The target is a response regulatory domain-containing protein from Chloroflexota, possibly a single domain of a longer chain. Its binding site is mostly a helical face, with adjoining strand and loop residues.

Target sequence: MSQPYAIVIEDDPQLSLIYITALQQAGFDAALDVNGDQYMTLLSAAEPDLVILDLHLPYADSGGVFDAIRAAAPKATIVVVTADFVKAKLFEGQADHVLIKPVSTGRLIRIAKAARGLE

The starting design is a helical minibinder of 73 residues: SKLFLFEQQYLLFEQIVEEYPGAEDMEKLYKKFKRVFEKYKKNPSEEDEEEMMEILQEFLRVLMELQKKKQKQ

Predicted starting complex, target first:
Amino acid sequence: MSQPYAIVIEDDPQLSLIYITALQQAGFDAALDVNGDQYMTLLSAAEPDLVILDLHLPYADSGGVFDAIRAAAPKATIVVVTADFVKAKLFEGQADHVLIKPVSTGRLIRIAKAARGLE
Amino acid sequence: SKLFLFEQQYLLFEQIVEEYPGAEDMEKLYKKFKRVFEKYKKNPSEEDEEEMMEILQEFLRVLMELQKKKQKQ
């Protein structure tokens, strides 16, 4: 009966609003980490079912953030988002989904519903 | 209640509107969202949750259109 929970690591307010609104439509509760510096605290408080990680983080190492998420939430669906094709290639095979910006709301809702088993 | 999630959306809404000064459509949507959110904080209801989601969806549509115009200029 627990509501699925997501963490969104994104410094752009417009993208953050797009992502958390899409997750809400897919039935998720969500918490936002705007600076890439709260995710460890959020992970300690509750294990997420899904994480959206924007690879463009001005004050954090996105590779290190990815590794920490995988270690702390090994069952979570990790969705990596980037505008950088080279970085996208680096995460293929590691992340559950690698998305090139701009990401559509519909695609994100489908990914989130699939992570819940709702398709 | 989904208070925490709507609170995050409210703060983002405010930040985005400040990035587009003079955008009347966005300012109107923000003021409407703010009124419904303040009512929701005092007395949560599903009706207000639905209204806030509708406003957010319209806001995102307006935002996407502004981004398209910005790219063409």

Helices 1 and 3 of the binder lie against the target helix running from Pro13 to Gln25, and helix 1 also reaches the target strand at Ala30 to Leu32. All structures and outcomes here are computed predictions, and none has been confirmed by experiment. Each trial is made from, and compared with, the incumbent, meaning the best design up to that point.

## Trial 1: Gln8→Met

Binder Gln8, in helix 1, hydrogen bonds to the backbone of target Ala30 and Leu32. With Met in its place the design ranks about the same, and the incumbent stays. Met lies against target Ile20, Ala31 and Leu32, so nonpolar contact may make up for the lost hydrogen bonds in this design.

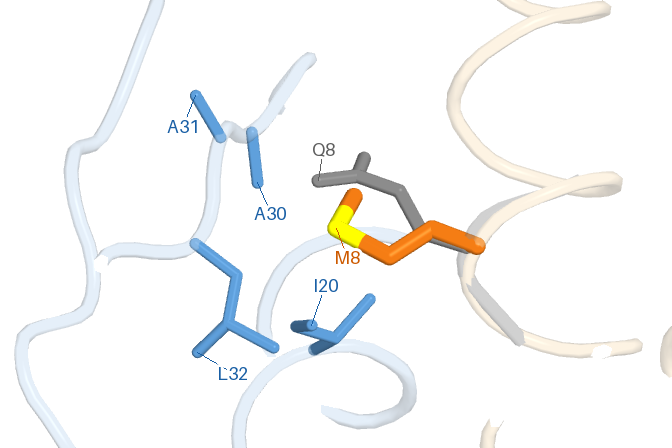
Gln8→Met beside target Ile20, Ala30, Ala31 and Leu32, with the old side chain gray, the new one orange and target residues blue. Throughout, dashed lines are the polar contacts of just the one model drawn; the description keeps to bonds found in a majority of the models.

## Trial 2: Phe6→Trp

Phe6 of the binder's helix 1 rests against target Gln24. The Trp variant ranks worse and is dropped. Its larger ring meets the same glutamine and finds no new partner, so the contacts give no clear reason for the loss.

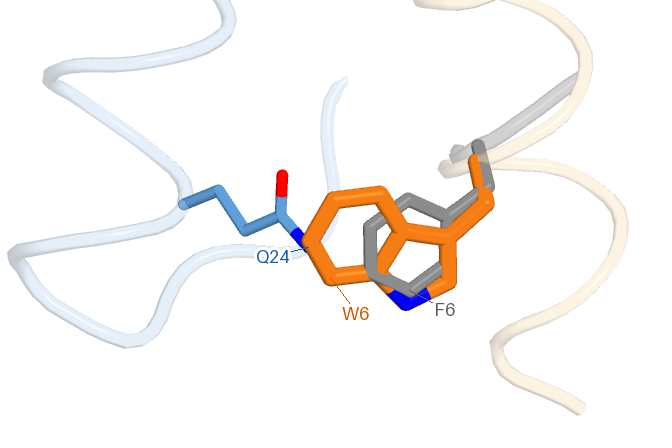
Phe6→Trp next to target Gln24.

## Trial 3: Gln8→Leu and Leu12→Asp

Both binder positions are in helix 1. Gln8 bonds to the target strand's backbone, while Leu12 sits among target Pro13, Ser16, Leu17, Ile20 and Leu32. The pair ranks far worse and is discarded, with no reliable placement on the target. Burying a charge in that largely hydrophobic patch is probably costly, though the loss of Gln8 could also be responsible.

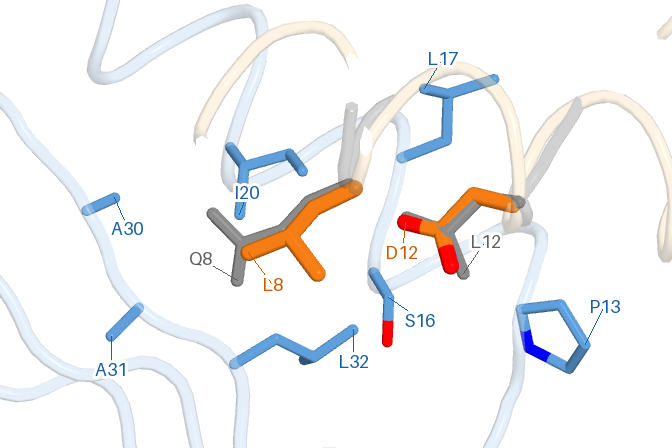
Leu12→Asp and Gln8→Leu laid onto the earlier pose, near target Pro13, Leu17, Ile20, Ala30 and Leu32.

## Trial 4: Phe6→Asn and Gln9→Ser

Binder Phe6 contacts target Gln24. Gln9, a turn along helix 1, lies against target Leu17 and Ile20 and hydrogen bonds to Thr21 and Gln24. Predicted binding is far weaker, and the incumbent holds. Asn6 hydrogen bonds to target Gln24, but Ser9 only grazes Leu17, Ile20 and Gln24. Serine seems too short to do glutamine's work, although the substitutions cannot be judged separately.

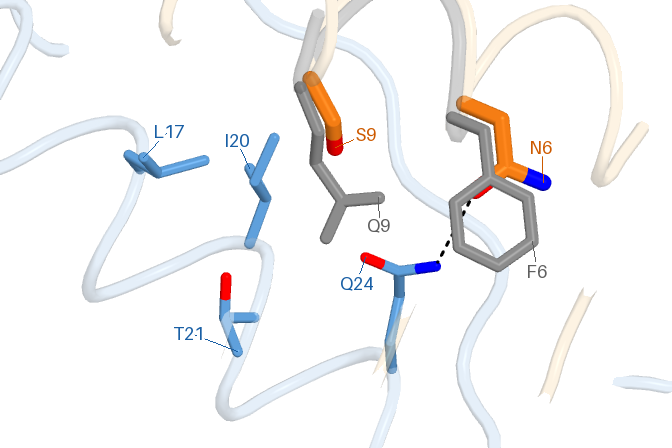
Gln9→Ser and Phe6→Asn with target Leu17, Ile20, Thr21 and Gln24.

## Trial 5: Leu63→Phe

In helix 3, binder Leu63 touches target Gln14. Phe here ranks worse and is not kept. It still touches Gln14, but binder Gln67 loses its hydrogen bond to that residue, which suggests that the ring crowds the neighboring polar contact.

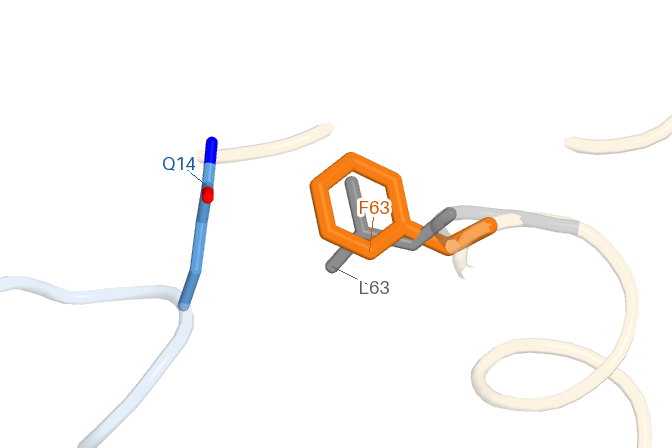
Leu63→Phe beside target Gln14.

## Trial 6: Gln8→Asp

This substitution removes the binder amide that bonds to the backbone of target Ala30 and Leu32. The design is predicted to bind much more weakly and is rejected. It has no dependable pose. Asp is shorter, charged and unable to donate a hydrogen bond, so it plausibly offers neither Gln's bonding nor Met's nonpolar contact.

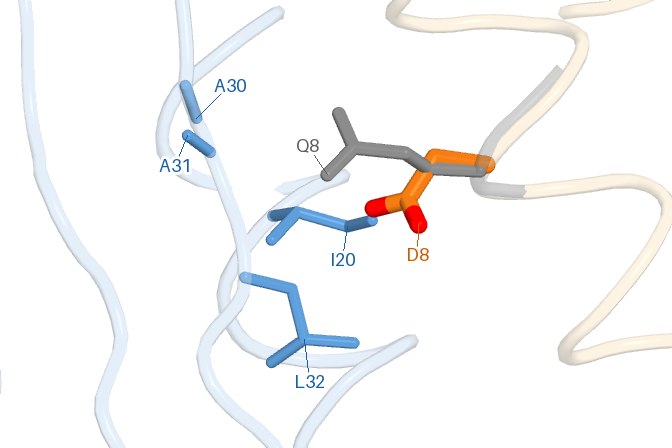
Gln8→Asp laid onto the earlier pose, with target Ile20, Ala30, Ala31 and Leu32.

## Trial 7: Met53→Ser

Binder Met53, in helix 3, lies against target Gln24 and Gln25. The ranking is essentially unchanged with Ser, so Met stays. Ser only brushes Gln24, implying that the methionine's contacts at this end of the site add little.

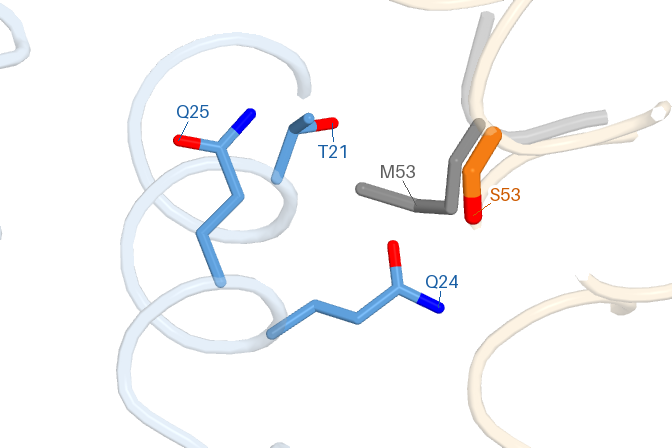
Met53→Ser near target Thr21, Gln24 and Gln25.

## Trial 8: Phe4→Thr

Near the start of helix 1, binder Phe4 leans on target Ala31. The Thr variant ranks better and becomes the incumbent. Thr4 has no lasting contact with the target, but contacts change elsewhere. Binder Leu63 gains target Leu17 and Ile18, and binder Met64 gains Ile18. Meanwhile binder Glu19 loses its hydrogen bond to target Gln14, and binder Leu56 leaves Leu17. Removing the ring may let helix 3 settle more snugly on the hydrophobic face.

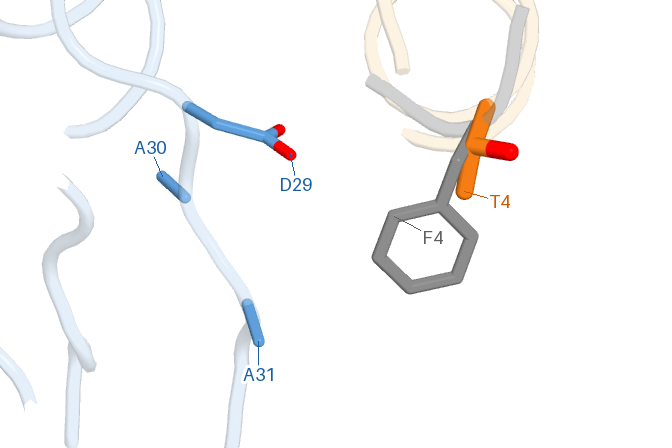
Phe4→Thr beside target Asp29, Ala30 and Ala31.

## Trial 9: Met53→Leu and Glu65→Ala

Of these helix 3 residues, binder Met53 now touches target Gln24, and Glu65 makes no regular contact. Together the substitutions rank worse and are set aside. Leu53 meets target Gln25 instead, and Ala65 stays clear of the target. Binder Leu56 regains target Leu17, but Leu63 loses Leu17 and Ile18, and binder Gln67 loses target Leu15. Helix 3 may be seated less well, through either substitution.

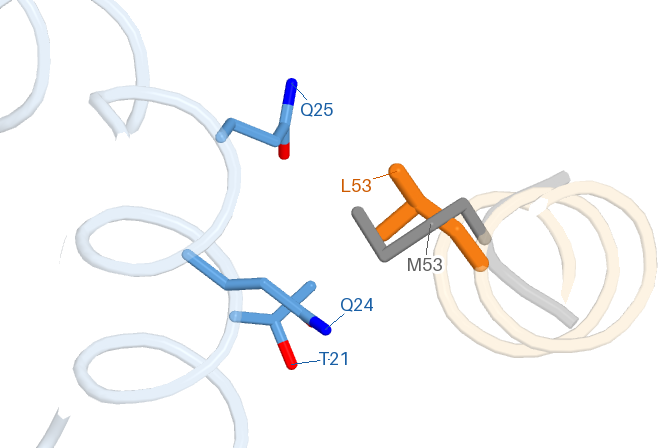
Met53→Leu with target Thr21, Gln24 and Gln25.

## Trial 10: Gln8→Met

In the Thr4 incumbent, binder Gln8 only skims target Ile20 and Leu32. This time Met ranks far worse, and Gln is retained. The binder adopts a different pose, with Met8 against target Thr41 and Leu42, outside the original site. The faint contacts of Gln8 do not explain so large a loss, but comparison with trial 1 shows that the effect of Met depends on the rest of the binder.

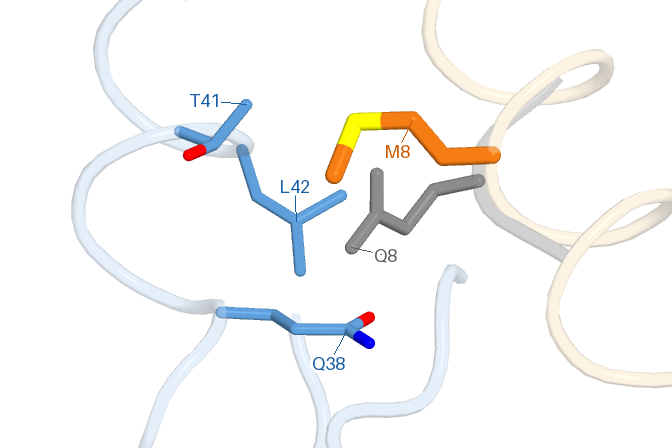
Gln8→Met with the old binder laid onto the new pose, near target Gln38, Thr41 and Leu42.

## Trial 11: Thr4→Asn and Lys31→Asn

Neither Thr4 in the binder's helix 1 nor Lys31 in its helix 2 has a persistent target contact. The double variant is predicted to bind more tightly and takes over as the incumbent, carrying both substitutions forward. Neither asparagine engages the target, though binder Leu66 picks up target Gln14. The benefit is presumably indirect and cannot be assigned to either position.

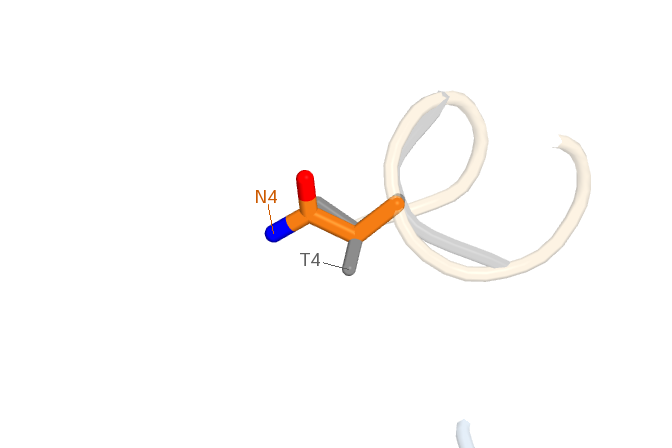
Thr4→Asn, with no target residue close enough to be drawn.

## Trial 12: Gln8→Met

With Asn4 and Asn31 in place, binder Gln8 hydrogen bonds to the backbone of target Ala30. Met ranks far below the incumbent and is not adopted. The prediction cannot settle on a pose. Gln8 may help hold the binder in register, a role that Met seems able to cover only in the starting design, where Phe4 also touches the strand.

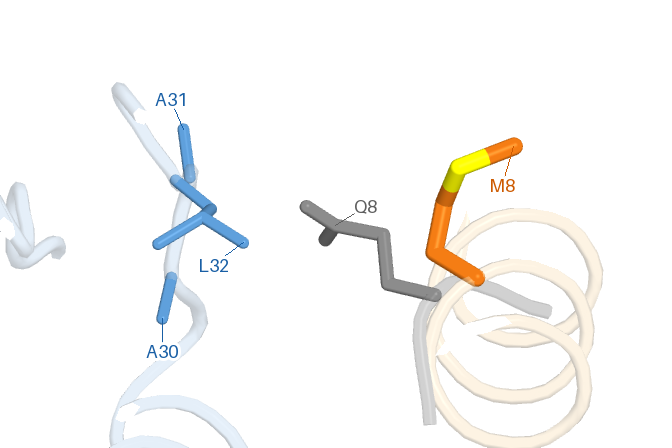
Gln8→Met laid onto the earlier pose, beside target Ala30, Ala31 and Leu32.

## Trial 13: Gln57→Leu

Binder Gln57, in helix 3, contacts target Gln25. Leu makes no real difference to the ranking, and the incumbent stands. It lightly touches target Thr21 and Gln25, while binder Leu5 gains target Ala30 and binder Leu56 loses Thr21. A more hydrophobic side chain appears to offer little at this polar edge.

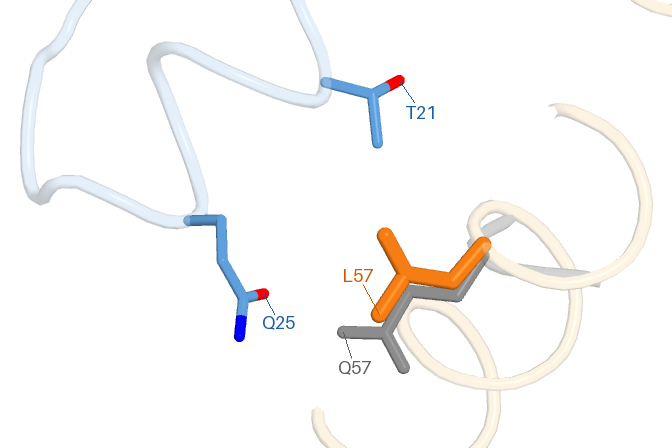
Gln57→Leu near target Thr21 and Gln25.

## Trial 14: Met53→Leu and Gln57→Leu

Binder Met53 lies against target Gln24 and Gln25, and Gln57 against Gln25. Changing both gives weaker predicted binding, so neither is kept. Leu53 holds only Gln25, and Leu57 just reaches Thr21 and Gln25. Further along, binder Leu63 loses target Leu17 and Ile18, as in trial 9, and Leu66 loses Gln14.

Since Gln57→Leu alone is neutral, Leu53 is the likely cause, by itself or in combination. Ser is tolerated there in the starting design, so the trouble may be leucine's branched shape more than the loss of Met.

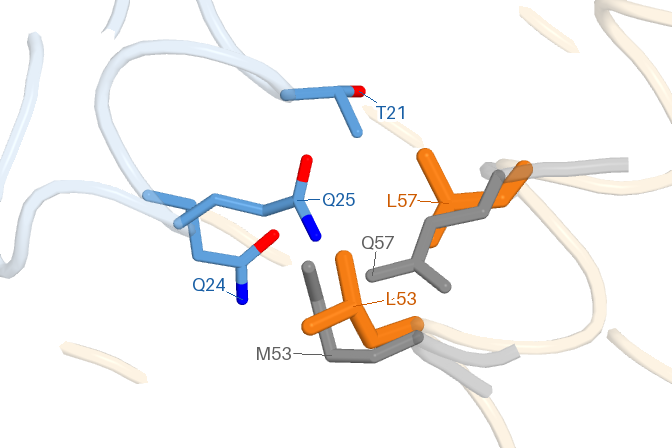
Met53→Leu and Gln57→Leu with target Thr21, Gln24 and Gln25.

## Trial 15: Leu63→Arg and Gln71→Glu

In helix 3, binder Leu63 covers target Gln14, Leu17 and Ile18, and Gln71 touches the target loop at Lys101 and Pro102. The variant ranks much worse and is dropped. In a different pose, Arg63 forms a salt bridge with target Asp12 and both touches and hydrogen bonds to Gln14, while Glu71 is out of contact. The new polar bonds apparently cannot replace the hydrophobic seat, though either substitution may drive the move.

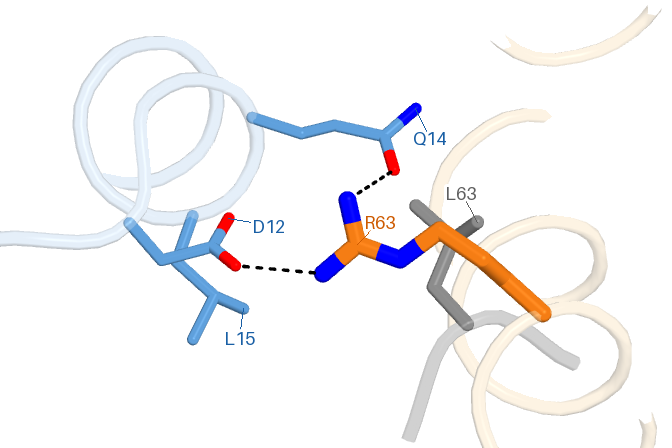
Leu63→Arg with the old binder laid onto the new pose, near target Asp12, Gln14 and Leu15.

## Trial 16: Gln9→Leu and Met53→Leu

Binder Gln9 lies over target Leu17 and Ile20 and hydrogen bonds to Thr21 and Gln24, while Met53 contacts Gln24 and Gln25. Far weaker binding is predicted for the pair, and the incumbent remains. No trustworthy pose emerges. Leu9 cannot make those hydrogen bonds, which may be why the loss exceeds that of the other Leu53 variants, but it is not tested alone.

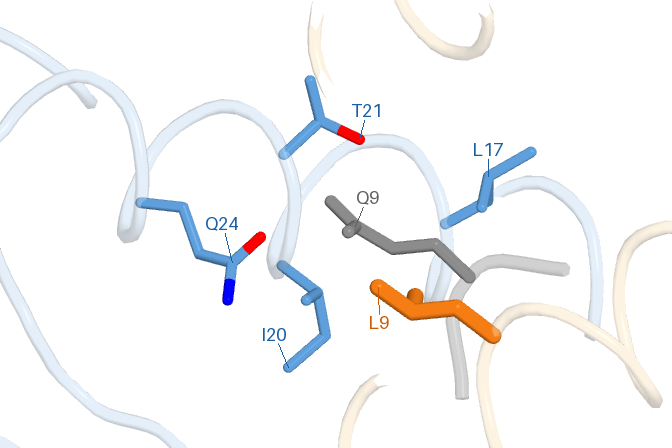
Gln9→Leu with target Leu17, Ile20, Thr21 and Gln24.

## Trial 17: Tyr20→Phe

From the loop after helix 1, binder Tyr20 hydrogen bonds to target Gln14. Phe ranks level with the incumbent, which keeps Tyr. Without the hydroxyl, the ring makes only glancing contact with Gln14, and binder Leu5 gains target Ala30. The bond seems dispensable, perhaps because other binder residues also surround Gln14.

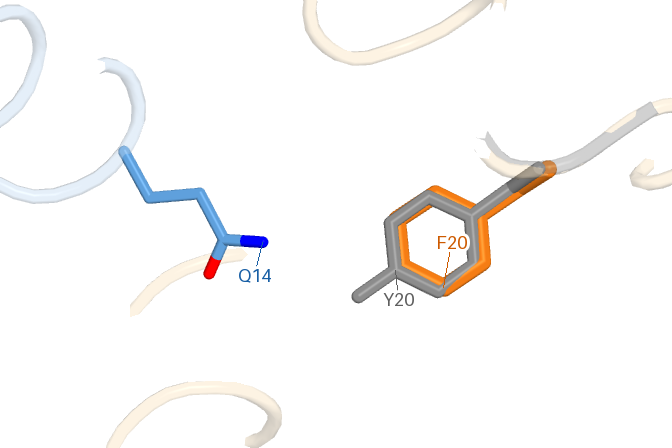
Tyr20→Phe beside target Gln14.

## Trial 18: Glu7→Arg and Gln8→Met

Binder Glu7 has no consistent target contact, and its neighbor Gln8 bonds to the backbone of target Ala30. This combination ranks far worse and is discarded. The pose shifts, putting Met8 against target Thr41, with Arg7 still unengaged. Binder Leu5, Leu56 and Leu63 lose target Ile20, Thr21 and Gln14, respectively. Met8 alone causes a large loss in trial 12, so it probably accounts for this one, and Arg7 does not rescue it.

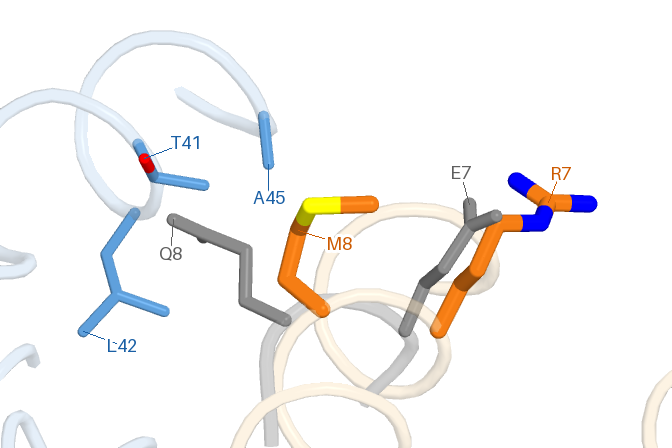
Gln8→Met and Glu7→Arg with the old binder laid onto the new pose, near target Thr41, Leu42 and Ala45.

## Trial 19: Leu56→Pro

Binder Leu56, within helix 3, rests on target Thr21. Pro ranks worse and is not carried forward. It keeps the Thr21 contact, but binder Leu63 loses target Leu17. Helix 1 readjusts too: binder Leu5 trades target Ile20 for Asp29, Phe6 loses Gln24, and Leu12 and Phe13 gain Ile20 and Leu17, respectively. Proline lacks the backbone NH that a helix needs and may distort helix 3 enough to disturb the whole face.

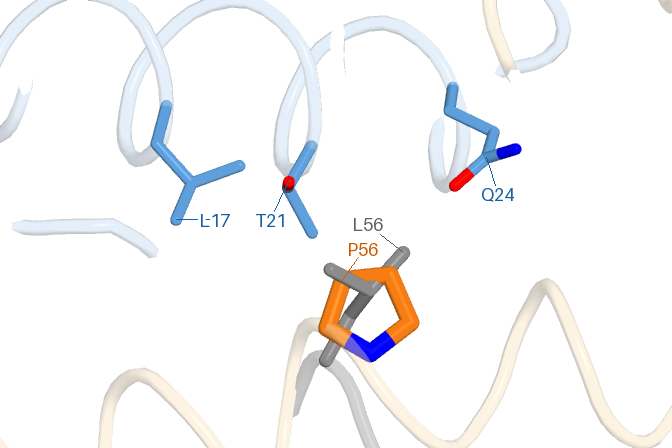
Leu56→Pro near target Leu17, Thr21 and Gln24.

## The resulting design

The best design overall comes from trial 11 and differs from the start by Phe4→Asn and Lys31→Asn. It ranks better than the starting design, and its interface is predicted with confidence.

Final sequence: SKLNLFEQQYLLFEQIVEEYPGAEDMEKLYNKFKRVFEKYKKNPSEEDEEEMMEILQEFLRVLMELQKKKQKQ

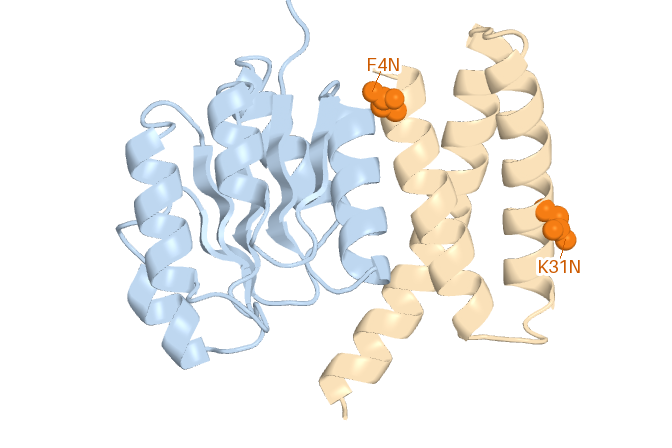
The whole final complex, with the target pale blue, the binder pale orange and side chains that differ from the start as orange spheres.

## What the target wants from a binder

The predictions favor two helices covering the hydrophobic face formed by target Pro13, Leu17, Ile18 and Ile20. Binder Leu12, Ile16, Phe59, Leu60, Leu63 and Met64 provide that cover, although most are not varied here. Leu is preferred to Phe at binder position 63, and variants carrying a charge at 12 or 63 rank far worse, each alongside a second substitution.

Around this core, the predictions favor glutamine at binder position 8, for the backbone of target Ala30, and probably at position 9, for target Thr21 and Gln24. Binder Gln67 and Lys70 add polar bonds to target Gln14 and Asp12. A small polar residue does better than Phe at binder position 4, even without touching the target, while positions 20 and 57 tolerate the substitutions tried.

The binder changes to avoid are Asp at 8, Trp at 6, Pro at 56 and probably Leu at 53. Met at 8 also belongs among them, since it is neutral in the starting design but ranks far worse in every later one.